# Variants of a minibinder against the DjlA N-terminal domain-containing protein

The target is the bacterial co-chaperone DjlA N-terminal domain-containing protein.

Target sequence: MRKYPPNSPEAAARIVALTLIADGDVNKAELALLDAVAAHEQLGLEREALHGVIDAFCEDLLSSQQLAWSDSCPVDAYTLAALMGEIDAPALRRKVLDLCVRLAQVDGHVAAGESVVLAAAAEHWRLHPGPRAPAADGMHGLAQP

Starting binder sequence: SSKETVKKMLELDKKLKNGEITKKEYADKLLKLFIKNYGLDDLTEEEREKVKEKNVEMYEQYLARPDATGIDKVEATAKVLAFIAQLRRARQ

Co-folded model of the target and the binder:
């Protein structure tokens, strides 16, 4: 797996790509969906740069022993945690989640795999608030089940 | 290398799509690359035939359309690997 700087647009783009891979819809033009929501603009990338990051990510997944398909997730738990851990800025985390939700809304369909990736991201980021988390109680609204 | 093997896998997809090879040739060649890249030397001859059939099925479902992408290749490949894991469990 190639490495990008923490909180880079490229690191964020890979999480968005993972939700598209997890969708599993064979009739969907995933690159056209990204264009429809202007995902490249939201992430601060040129359109072609976003597509290039996604192509590179797919090649890396195919090249590694990390590609594993469960009923709902295309990567193993270590790879998933590593990808989520590259993003620790709260604003970027929210932007990534908002993009993933936006893509699901434009598609009009939320697959089980997409839901698992989004839930895993939310849980990982809840457990790892990042180096700049406020110390004030209740500010983040953390709820324990 | 795994990078070179993946490049060969992607070329096989293109060749089948372009009509340069048959589905049989695709299945035979892709199985060899799968075994090398994913460490599947333990597959029996019966299991290897089932994997060949599964790879053709995944090509038809995910990769045959003109606008298929690397995302579709990742998904197709992952489903074949999950199928192989099922074959290994069924050995009992």

All structures and effects described here come from computation rather than experiment.

## Tryptophan in place of Thr77

The starting binder serves as the first template, and its Thr77, in helix 4, rests against target Leu62. Tryptophan here is predicted to be very harmful. No reliable binding pose emerges, perhaps because the indole is too large for the space beside the leucine.

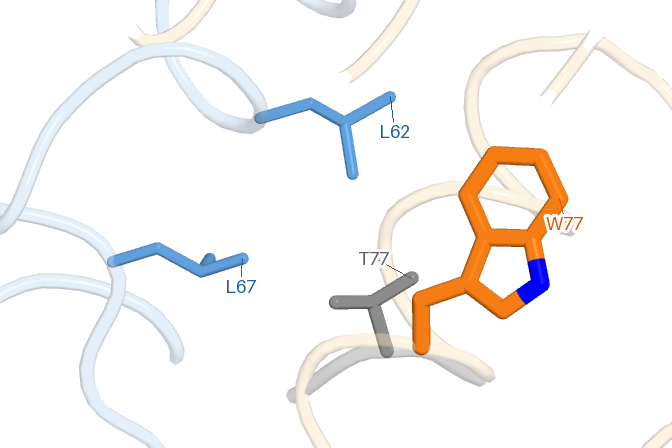
Tryptophan (orange) in place of Thr77 (gray), overlaid on the template's pose, with target Leu62 and Leu67 in blue. The close-ups each come from a single predicted structure, whose polar contacts are dashed; the discussion ignores those that don't recur across predictions.

## Methionine in place of Tyr62

Binder Tyr62, in helix 3, lies against target Val26. With methionine, the design scores far below the template. The binder cannot be placed with confidence, which suggests that a flexible hydrophobic chain is no substitute for tyrosine.

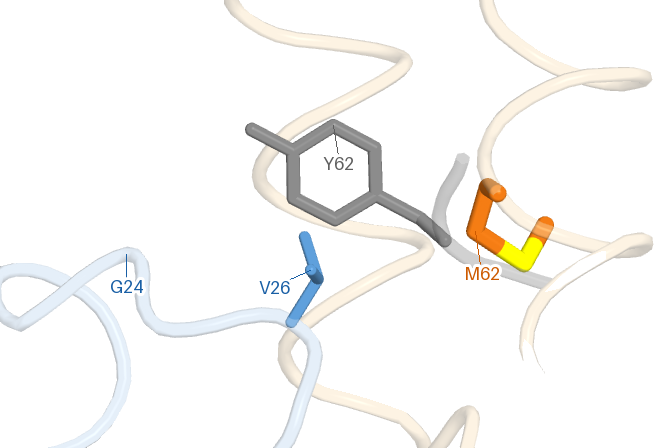
Methionine in place of Tyr62, overlaid on the template's pose near target Gly24 and Val26.

## Phenylalanine in place of Tyr62

Phenylalanine keeps the ring that meets target Val26 and removes only the hydroxyl. The result is a large predicted loss, with no dependable pose. Both replacements lack the hydroxyl, so it probably matters, possibly as a hydrogen-bond partner for nearby target backbone.

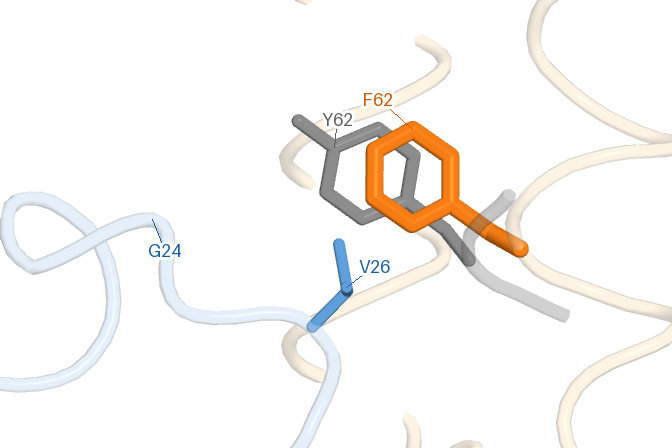
Phenylalanine in place of Tyr62, superimposed on the template's pose beside target Gly24 and Val26.

## Leucine in place of Gly39

Gly39 sits in a binder loop and has no consistent contact with the target. The leucine design is predicted to bind far worse, and its placement is uncertain. Contacts do not explain this; the loop may need a backbone conformation that glycine adopts more easily.

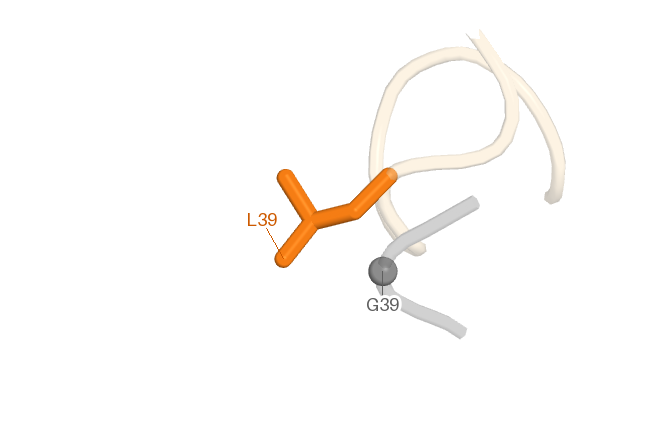
Leucine in place of Gly39, overlaid on the template's pose, with no target residue close enough to draw.

## Asparagine in place of Arg65

From a binder loop, Arg65 hydrogen-bonds to the backbone of target Val26 and Lys28 and forms a salt bridge with Glu30. Asparagine is predicted to be deleterious. It touches only target Asn27, and losing the polar links that arginine makes in this template is the likely cost.

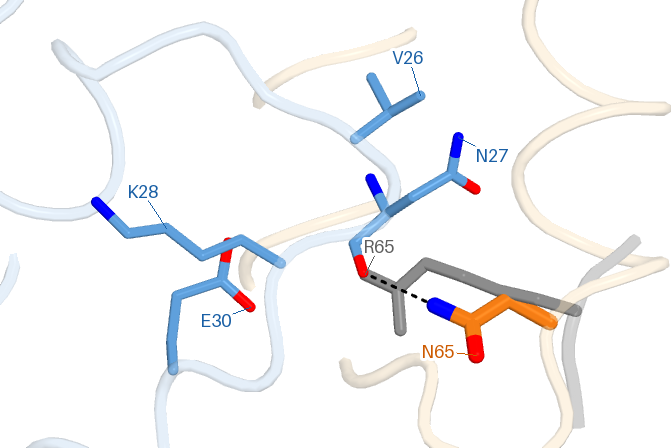
Asparagine in place of Arg65, with target Val26, Asn27, Lys28 and Glu30.

## Tyrosine in place of Ala82

Ala82, in binder helix 4, only grazes target Trp69. Tyrosine is predicted to be neutral, and the template stays unchanged. The ring spreads over target Trp69, Ser70 and Asp71, so there seems to be room here but little reward for filling it.

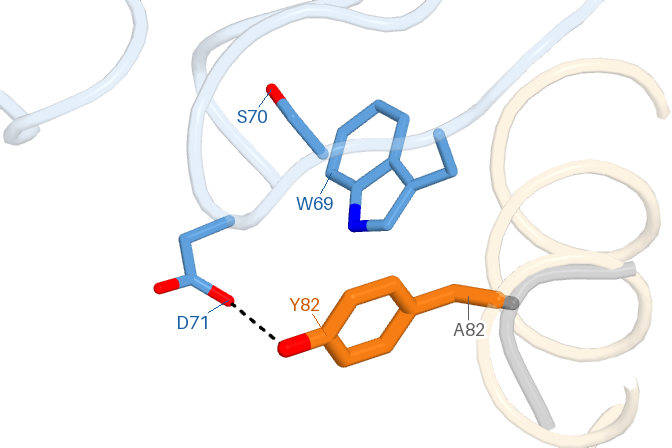
Tyrosine in place of Ala82, with target Trp69, Ser70 and Asp71.

## Tyrosine in place of Val74

Val74, also in binder helix 4, nestles among target Ile21, Cys58 and Leu62. Tyrosine brings a large predicted loss. No trustworthy pose results, and the likely reason is that this hydrophobic site suits a compact side chain and cannot house a phenol.

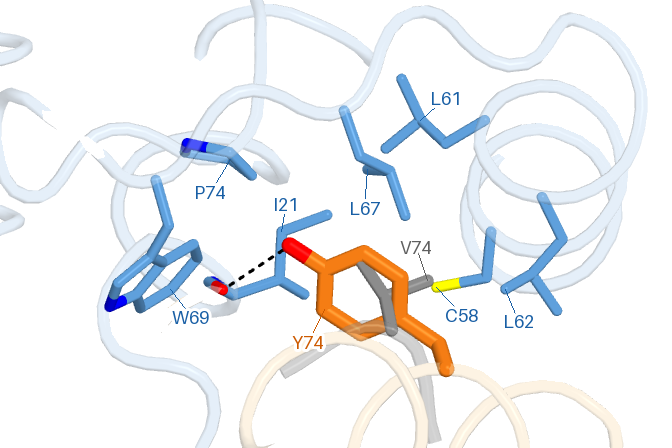
Tyrosine in place of Val74, overlaid on the template's pose among target residues including Ile21, Cys58 and Leu62.

## Arginine in place of Ala78

One helical turn along, binder Ala78 touches target Trp69. With arginine the design scores above the template and replaces it. The new side chain lies against target Leu67 and Pro74, and its length probably lets it engage parts of this loop that a methyl group cannot reach.

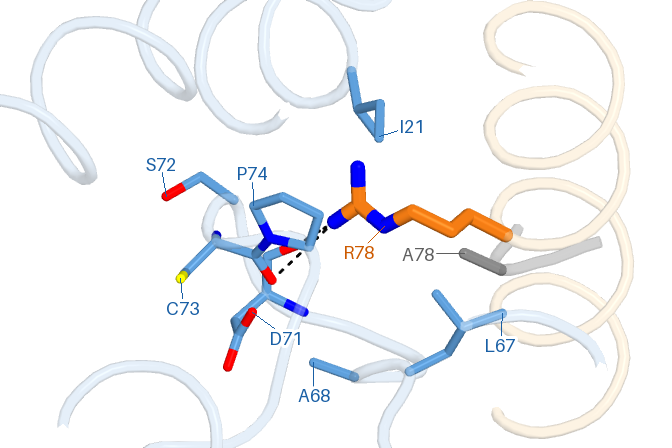
Arginine in place of Ala78, with target Ile21 and loop residues including Leu67, Asp71 and Pro74.

## Leucine in place of Gly70

Gly70, early in binder helix 4, makes only glancing contact with target Asp55 and Cys58. Leucine is predicted to be beneficial and is carried forward alongside Arg78. It packs against Asp55, Cys58 and Glu59 on a target helix, plausibly filling a gap while steadying the binder's own helix.

Contacts shift elsewhere too. Binder Arg78 leaves target Leu67 and gains a hydrogen bond to the Ile21 backbone, binder Lys79 forms a salt bridge with target Asp71, and binder Ala82 meets target Ser70.

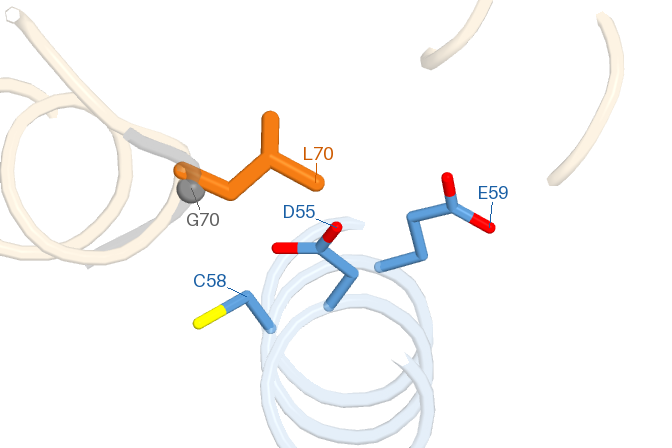
Leucine in place of Gly70, with target Asp55, Cys58 and Glu59.

## Glutamine in place of Arg78

Binder Arg78 now touches target Pro74 and hydrogen-bonds to the backbone of Ile21, Ser70 and Asp71. Glutamine is predicted to be harmless but offers no gain, so arginine stays. The amide bonds to the backbone of target Ser70 and Cys73, and the Pro74 contact persists. Reach and hydrogen bonding thus appear to count for more than positive charge.

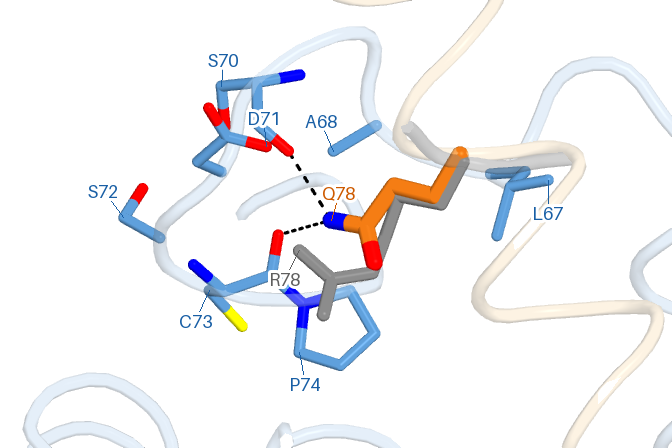
Glutamine in place of Arg78, with target loop residues including Ser70, Cys73 and Pro74.

## Lysine in place of Val74

This edit puts a long, charged side chain where binder Val74 contacts target Ile21, Cys58 and Leu62. The design scores far below the template and yields no convincing complex. Burying a charge is probably costly, and lysine, like tyrosine, is both larger and more polar than valine.

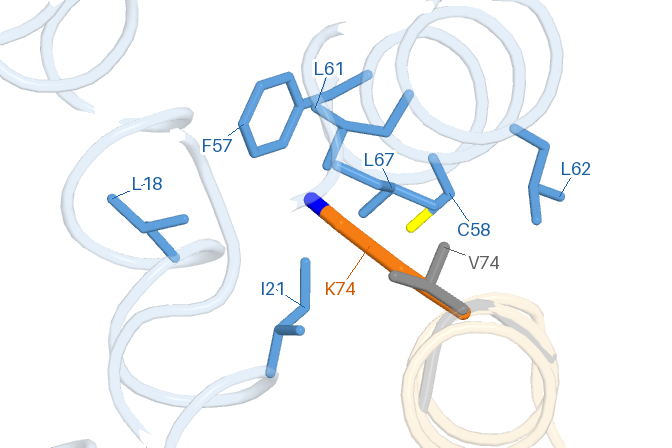
Lysine in place of Val74, superimposed on the template's pose among target residues including Ile21, Cys58 and Leu62.

## Tyrosine in place of Arg65

In the current template, binder Arg65 merely brushes target Val26 and Lys28. The tyrosine design scores about level and is not adopted. Its ring rests on target Asn27, as asparagine does in the earlier design. The differing outcomes may reflect the templates, since arginine here has no salt bridge or backbone hydrogen bonds to lose.

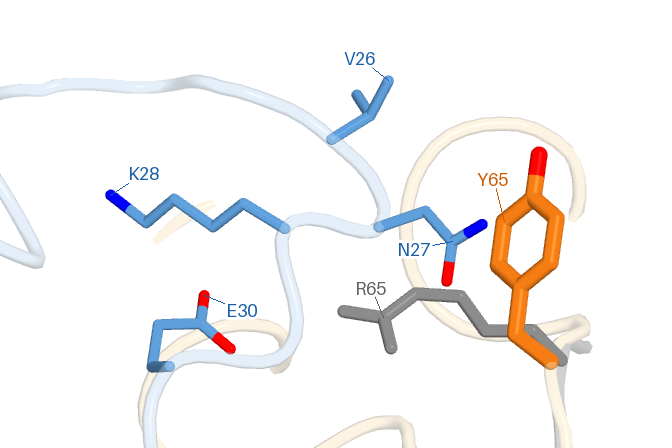
Tyrosine in place of Arg65, with target Val26, Asn27, Lys28 and Glu30.

## Lysine in place of Glu75

Glu75, in binder helix 4, contacts target Ile21 and Gly24, hydrogen-bonds to the Gly24 backbone and lies near Glu30, another acid. Lysine is predicted to be helpful and joins Leu70 and Arg78 in the template.

The lysine keeps both packing contacts, bonds to the backbone of target Asp23 and Asp25, and forms a salt bridge with Glu30. Turning repulsion into attraction is the likeliest explanation. Binder Arg78 also adjusts, settling against target Leu67 and Asp71 and exchanging a hydrogen bond to the Asp71 backbone for one to that of Ser72.

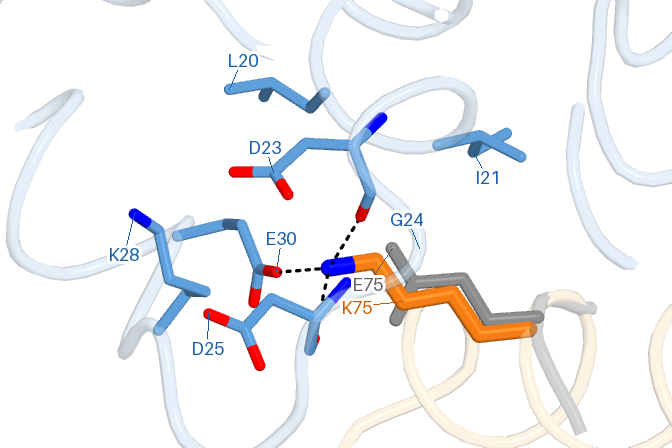
Lysine in place of Glu75, with target residues including Ile21, Asp23, Gly24, Asp25 and Glu30.

## Isoleucine in place of Asn37

Asn37, in binder helix 2, hydrogen-bonds to the backbone of target Leu62. Isoleucine is predicted to be neutral, leaving the template as it is. The original bond disappears, but one between the isoleucine backbone and target Gln65 may compensate.

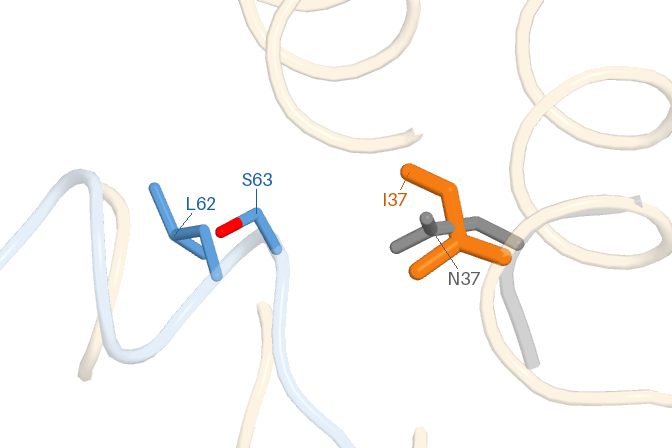
Isoleucine in place of Asn37, with target Leu62 and Ser63.

## Phenylalanine in place of Ala82

Binder Ala82 sits against target Ser70 in this template. With phenylalanine the design is predicted to bind about as well, and alanine is retained. The ring covers target Trp69, Ser70 and Asp71, while binder Arg78 and Lys79 lose their contacts with Asp71. These changes may cancel, although the similar result with tyrosine suggests that a ring here simply adds little.

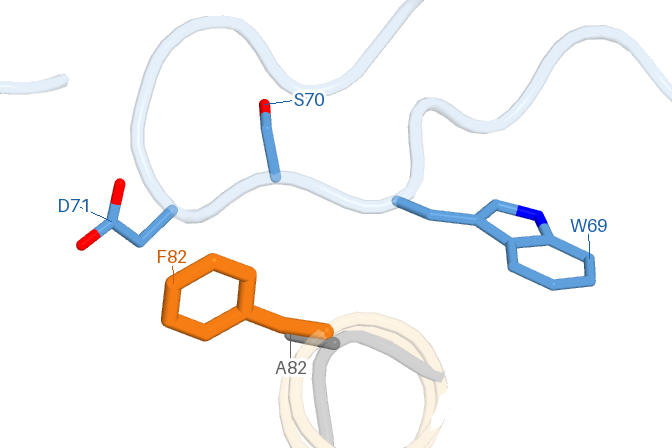
Phenylalanine in place of Ala82, with target Trp69, Ser70 and Asp71.

## Glutamate in place of Lys24

Lys24, in binder helix 2, makes no lasting contact with the target. Reversing its charge is predicted to be harmless, though the edit is not kept. Glutamate also stays clear of the target, which probably explains the result, even though binder Arg78 stops touching target Asp71.

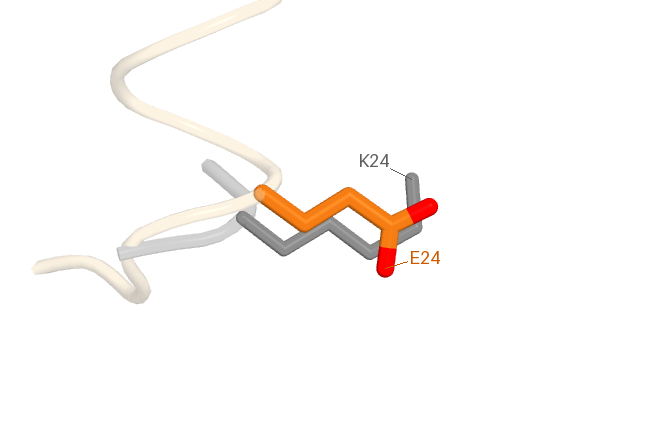
Glutamate in place of Lys24, with no target residue near enough to show.

## Leucine, lysine and arginine in place of Gly70, Glu75 and Ala78

The best design combines these three edits. It has a confidently modelled interface and is predicted to bind far better than the starting binder.

Final binder sequence: SSKETVKKMLELDKKLKNGEITKKEYADKLLKLFIKNYGLDDLTEEEREKVKEKNVEMYEQYLARPDATLIDKVKATRKVLAFIAQLRRARQ

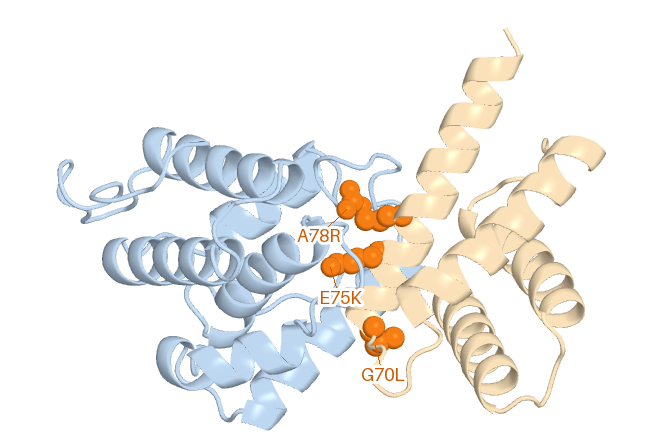
The final complex, with the target in pale blue, the binder in pale orange and binder Leu70, Lys75 and Arg78 as orange spheres.

The predictions favor an interface carried mainly by binder helix 4. Position 70 benefits from leucine against the target helix around Cys58, and position 74 calls for a compact hydrophobic residue among target Ile21, Cys58 and Leu62. Position 75 favors a positive charge facing target Glu30. Position 78 suits a long hydrogen-bonding side chain, arginine or glutamine, that reaches the backbone of the target loop around Ser70.

Outside this helix, the predictions favor keeping binder Tyr62 with its hydroxyl, the loop residue Gly39, and arginine over asparagine at position 65. They tolerate the edits tried at binder positions 24, 37 and 82 without rewarding them. They argue against a bulky or charged residue at position 74, tryptophan at 77 and an acid at 75.